# A minibinder for a phosphopantetheine-binding protein

The starting design is a 76-residue helical minibinder that lays helix 1 along its target, a phosphopantetheine-binding protein from Actinomycetes, with helix 3 alongside. Every structure and effect described here is computed, and none has been confirmed by experiment.

Target sequence: MLSTADIKERVVEQLMETLEDVGVVVPGIDGSDELNALGLSSMLYARLVLKLEAEFGVEVFSGAEQPPNVRTVDDVVDAFARAIA

Starting design: NNSASASSSGNIDFNEYLKILRKIAKIIEKAKKSGVTESEKRKAKRRMLKIVEESGYVEEFAGPLREAEDMIEKLN

Predicted complex (target, then binder):
Amino acid sequence: MLSTADIKERVVEQLMETLEDVGVVVPGIDGSDELNALGLSSMLYARLVLKLEAEFGVEVFSGAEQPPNVRTVDDVVDAFARAIA
Amino acid sequence: NNSASASSSGNIDFNEYLKILRKIAKIIEKAKKSGVTESEKRKAKRRMLKIVEESGYVEEFAGPLREAEDMIEKLN
Repeated sequence: MLSTADIKERVVEQLMETLEDVGVVVPGIDGSDELNALGLSSMLYARLVLKLEAEFGVEVFSGAEQPPNVRTVDDVVDAFARAIA
Repeated sequence: NNSASASSSGNIDFNEYLKILRKIAKIIEKAKKSGVTESEKRKAKRRMLKIVEESGYVEEFAGPLREAEDMIEKLN
């Protein structure tokens, strides 16, 4: 069973790894951080979502709802928490 | 945000934009898993280009495609 805190931990870890792939190192990520301010391009965002969907065994964009306005780290966490629940 | 800027210069909607990016991302992730050779890198790049060409949004994806090609090139 995954808590929201567990989901957030995994999202942050995957986000750091995704940014690191393109040479962006952030010392810490907070839930209120905006994805574009962290340097997350559209391509990196698509990679992040795909990796998280595979890890959690869910599909966020093919389900009953589409989360079109994901701006912050917490928005990603909320989208996956909803899809897992 | 940055993903929405493509709709202001082209006629692609955001959901379609993300679907195409997801296809490209899937190629990258699959290549990472397989322990890629140079031949497989070239094949992956060709597949990504074909996806963009078939979408009809070549200009909108020029940046993301270059980024994806760079990611493939850096695989070992």

The binder's L18, L21, I24 and A25 cover a largely nonpolar target surface that includes M43, Y45, A46 and F61. Around them, binder R22, E29 and K32 form salt bridges with target E53, R47 and D21, respectively. From helix 3, E67, A68 and M71 gather around target M43. Each round mutates the best design so far, called the reference, and is compared with it.

## Helix 1 and the N-terminal loop

Is the pairing of I24→V and A25→M positive, negative or null for predicted affinity? Strongly negative. In the reference, I24 rests on target M43 and A25 sits against target A46 and R47, but the variant has no reliable placement. Valine shortens one side chain while methionine may crowd the other site, and their effects cannot be separated.

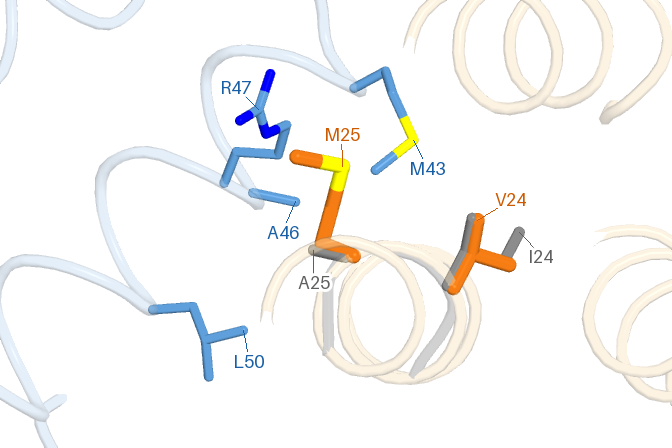
I24→V and A25→M, laid onto the reference pose near target M43, A46 and R47, with old side chains gray, new ones orange and target residues blue. These views use one predicted model apiece and draw its polar contacts as dashes; the description keeps to bonds found in a majority of the models.

Is any binding penalty predicted from S3→L? None; it is a bonus, and the mutation is kept. The serine in the binder's N-terminal loop makes no lasting contact, whereas leucine reaches target L35 and Y45. It probably helps by covering extra nonpolar surface.

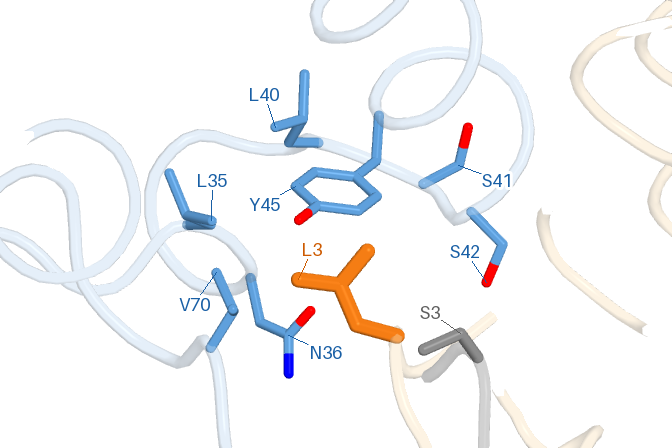
S3→L with target L35, S42 and Y45.

Is complex formation predicted to be favoured or disfavoured by L18→M? Favoured, so M18 joins L3 in the reference. Methionine keeps leucine's contacts with target Y45 and A46 but gives up F61, while binder N15 gains a hydrogen bond to the backbone of target A64. The flexible, unbranched side chain may let this end of helix 1 settle more comfortably.

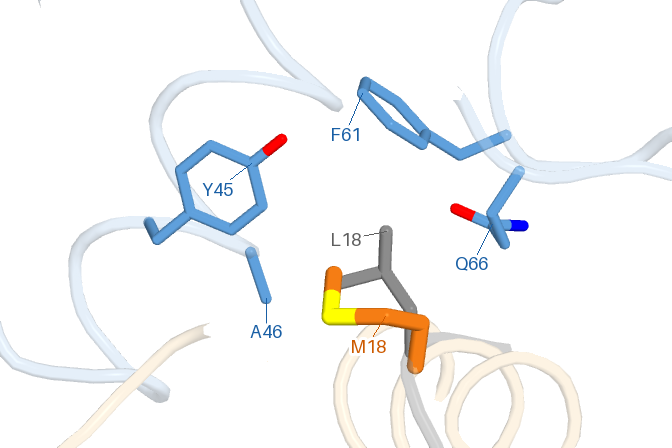
L18→M with target Y45, A46 and F61.

What is the computed binding verdict on A25→L? Very unfavourable. Alanine's methyl group fits against target A46 and R47, and with leucine no dependable complex emerges. Both larger residues tried here accompany the same failure, which suggests that the helices approach too closely to admit a bulky side chain.

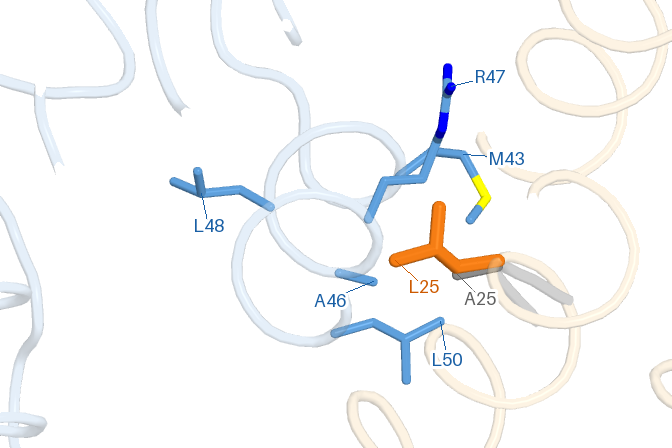
A25→L, laid onto the reference pose near target A46, R47 and L50.

How does predicted affinity change with L3→M and M18→L together? It falls, and the reference stands. L3, by now against target S42 and Y45, gives way to a methionine with no stable contact. L18 keeps target Y45 but loses A46, and binder N15 loses its backbone hydrogen bond. Both mutations remove a residue that helped earlier, so either could contribute.

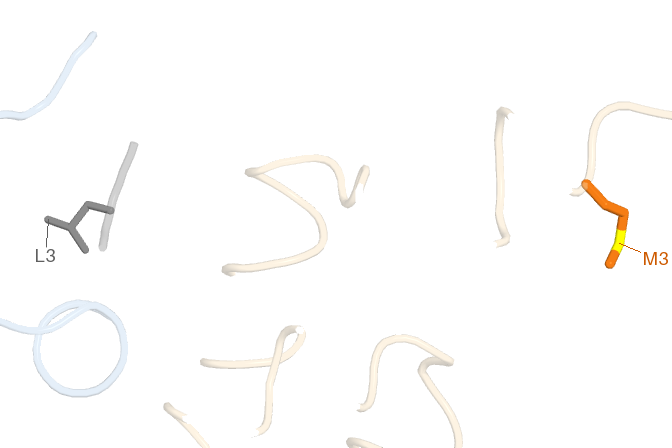
L3→M, with the old binder laid onto the new pose and no target residue near enough to draw.

## Helix 1 against the target's loop and helix

Does N15→K rate as positive, negative or null for affinity? Null, by prediction, and it is set aside. Asparagine's hydrogen bond to the backbone of target A64 is replaced by glancing contact with target S62 and Q66. Binder F14 meanwhile meets target F61, perhaps offsetting the loss.

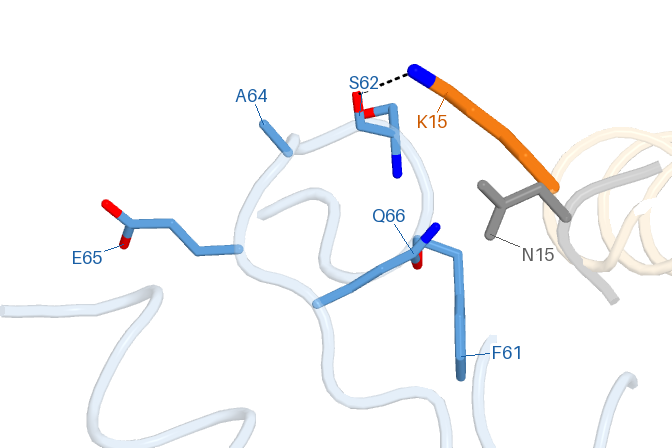
N15→K with target S62, A64 and Q66.

Is there a modelled binding penalty from N15→K combined with R22→K? No, there is a gain, and both are carried forward. K15 hydrogen-bonds to the backbone of target G63 in place of A64. K22 preserves arginine's salt bridge with target E53 and also lies snugly against that residue. Binder F14 gains target F61, and M18 gains target V49. Since N15→K alone is neutral, R22→K seems to matter, though it may need its partner.

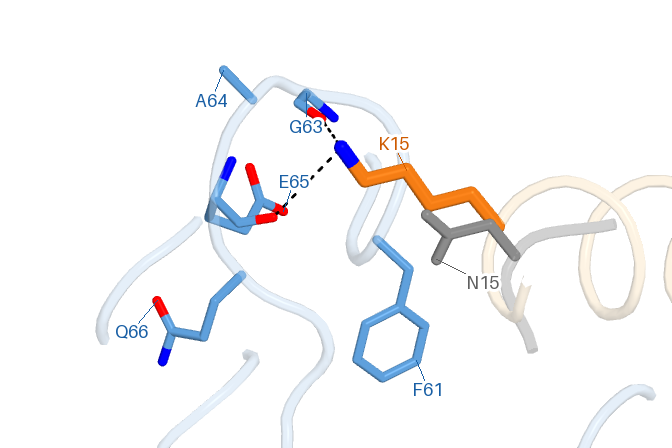
N15→K with target F61, G63 and A64.

Does K26→R favour or disfavour the predicted complex? Neither, so lysine stays. Arginine lies more fully on target L50, which lysine only grazes, and binder K15 gains a hydrogen bond to the backbone of target A64. These added contacts bring no evident benefit.

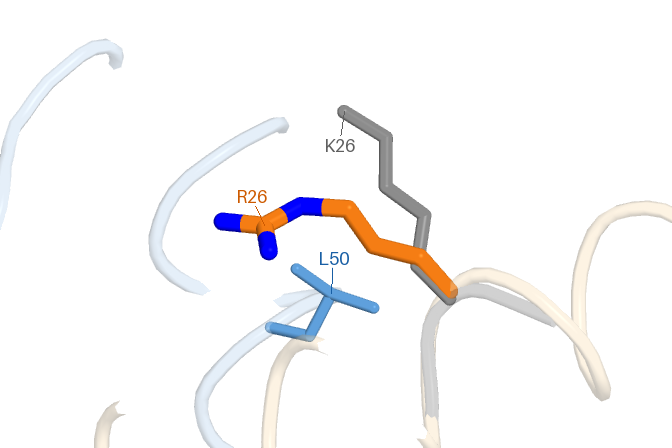
K26→R with target L50.

What is the verdict on I24→T? Unfavourable, with weaker binding expected. Isoleucine sits firmly against target M43, while the smaller, more polar threonine only brushes it. The methionine apparently needs a substantial nonpolar neighbour.

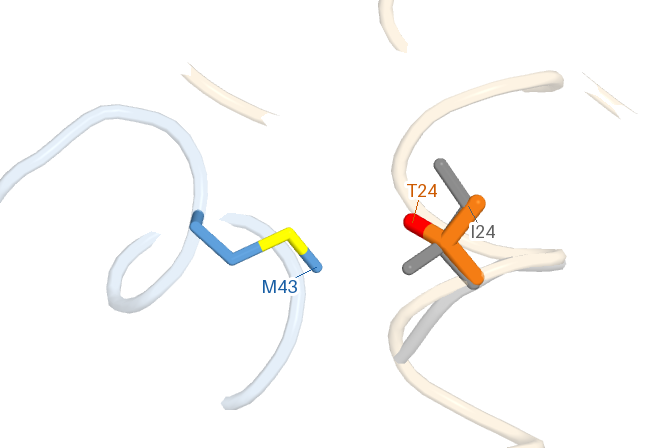
I24→T with target M43.

What happens to predicted affinity with K15→L? It holds steady, and K15 remains. Leucine trades the hydrogen bond to the backbone of target G63 for nonpolar contact with target F61, while binder F14 loses target P67. The exchange appears roughly even, so that hydrogen bond looks dispensable.

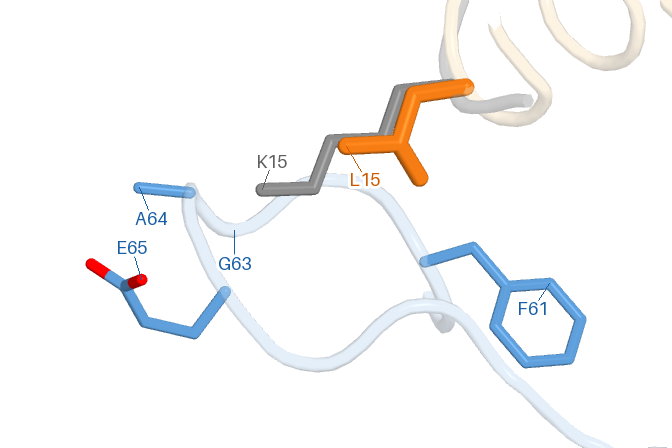
K15→L with target F61 and G63.

## Helices 2 and 3 and the length of helix 1

Is A44→I positive, negative or null for predicted affinity? Null, and it is not kept. Neither residue at this helix 2 position holds a contact with the target, which probably explains the indifference. Elsewhere, binder I28 gains target M43 and binder K32 moves away from the like-charged target K51, to no net effect.

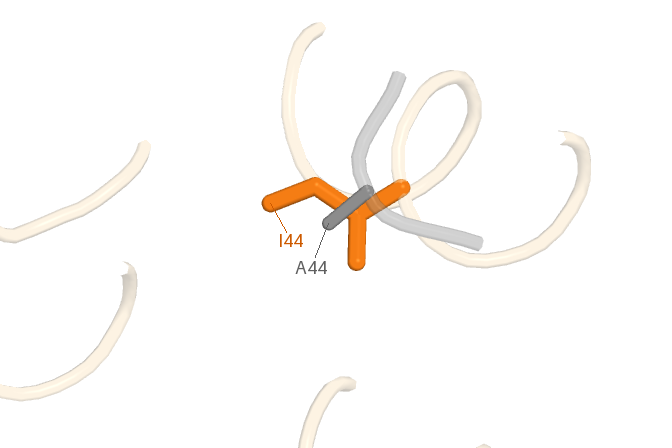
A44→I, with no target residue near enough to draw.

Does E67→D carry a predicted binding penalty? None, and no bonus either, so glutamate stays. The shorter aspartate still touches target M43 but loses the hydrogen bond to target S41. That bond seems to matter little, at least while the side chain remains acidic.

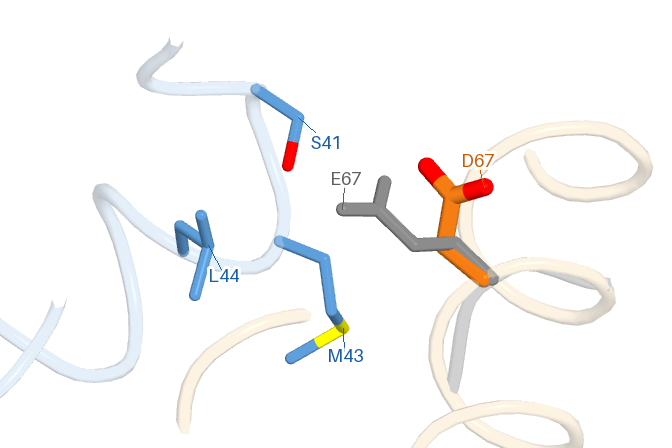
E67→D with target S41, M43 and L44.

Is the modelled complex favoured or disfavoured by F14→Y with E29→A? Heavily disfavoured, with no trustworthy pose remaining. In the reference, F14 nestles against target F61 and P67, while E29 forms a salt bridge with target R47 and leans on K51. Tyrosine brings a hydroxyl to a nonpolar site and alanine removes the charge pair, so either or both could be responsible.

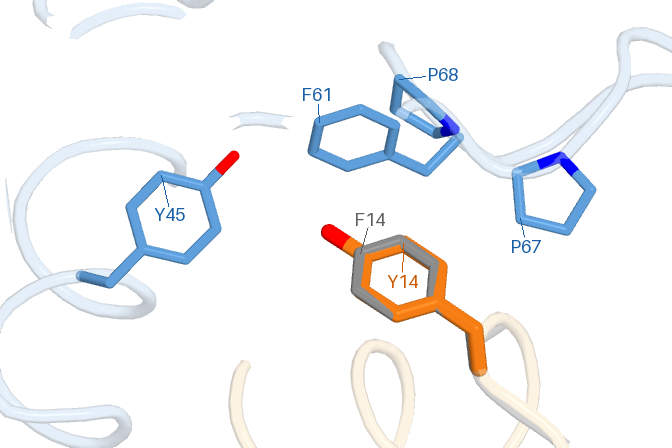
F14→Y, laid onto the reference pose near target Y45, F61 and P67.

What is the predicted binding verdict on S34→K? Indifferent, and the reference is unchanged. Neither serine nor lysine at this end of helix 1 steadily touches the target, so the added charge presumably has nothing to act on.

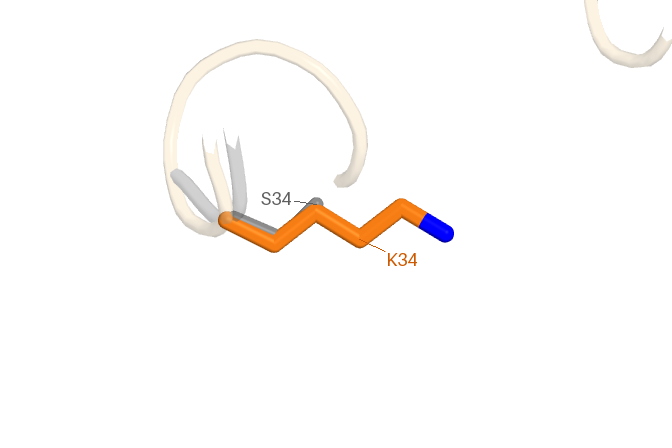
S34→K, with no target residue near enough to draw.

How does predicted affinity respond to K15→M and E67→L together? It falls sharply. M15 lies against target F61 and S62 instead of bonding to the G63 backbone, and L67 keeps target M43 but cannot hydrogen-bond to S41. Binder A25 also loses target A46, and binder K32 loosens from target D21. Earlier rounds tolerate losing each hydrogen bond separately, so removing the charge at 67 is a plausible cause, but neither mutation is tested alone.

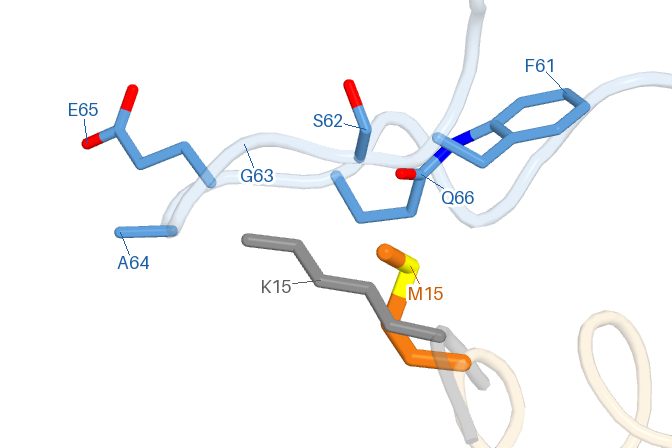
K15→M with target F61, S62 and G63.

Is L21→K positive, negative or null for affinity? Strongly negative, in the prediction. The binder's leucine covers target S42 and A46 at the heart of the interface, and with lysine no convincing placement is found. Burying a charge with no acidic partner there is the likely cost.

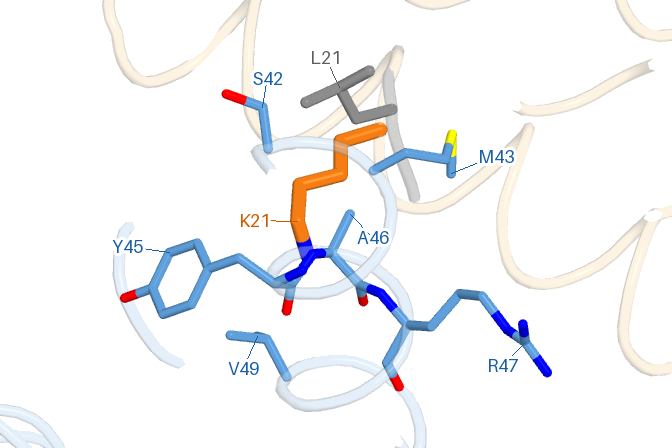
L21→K, laid onto the reference pose near target S42, Y45 and A46.

Is a binding penalty expected from E29→D? Yes, and glutamate is retained. Aspartate keeps the salt bridge with target R47 but loses contact with K51. Binder I28 and M71 also lose target R47 and M43, respectively, although binder K22 gains target L50 and binder P64 gains M43. The shorter side chain may force the interface to shift to preserve the charge pair.

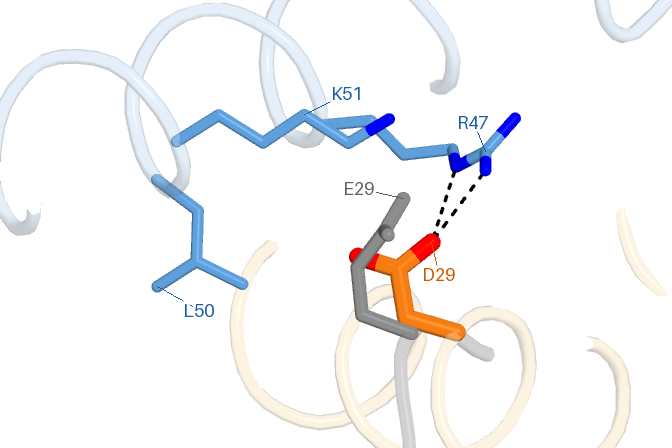
E29→D with target R47, L50 and K51.

## The whole interface

The best design carries S3→L, N15→K, L18→M and R22→K. It is predicted to bind far better than the start, with a confidently modelled interface.

Final design: NNLASASSSGNIDFKEYMKILKKIAKIIEKAKKSGVTESEKRKAKRRMLKIVEESGYVEEFAGPLREAEDMIEKLN

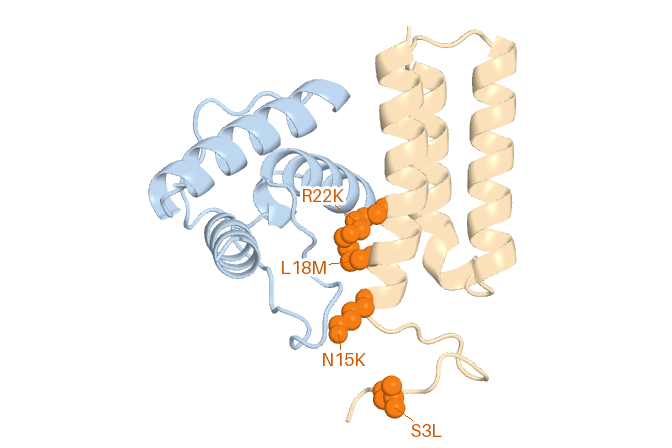
The final complex, with the target pale blue, the binder pale orange and the side chains that differ from the start as orange spheres.

The predictions favour a close-fitting nonpolar core on helix 1: methionine at 18 against target Y45, A46 and V49, leucine at 21 over target S42 and A46, isoleucine at 24 on target M43, and a small alanine at 25. Binder F14 extends this surface to target F61 and P67, while E67, A68 and M71 cover target M43 from helix 3. Leucine at 3 helps when introduced, though it has no steady contact in the final model.

Around the core, the favoured design pairs K22 with target E53, a full-length glutamate at 29 with target R47, and K32 with target D21. Position 15 accepts several side chains, position 67 takes either acid, and the changes tried at 26, 34 and 44 make little difference. The predictions argue against bulk at 25, lysine at 21, a small polar residue at 24 and a shorter acid at 29, and against combining F14→Y with E29→A or K15→M with E67→L.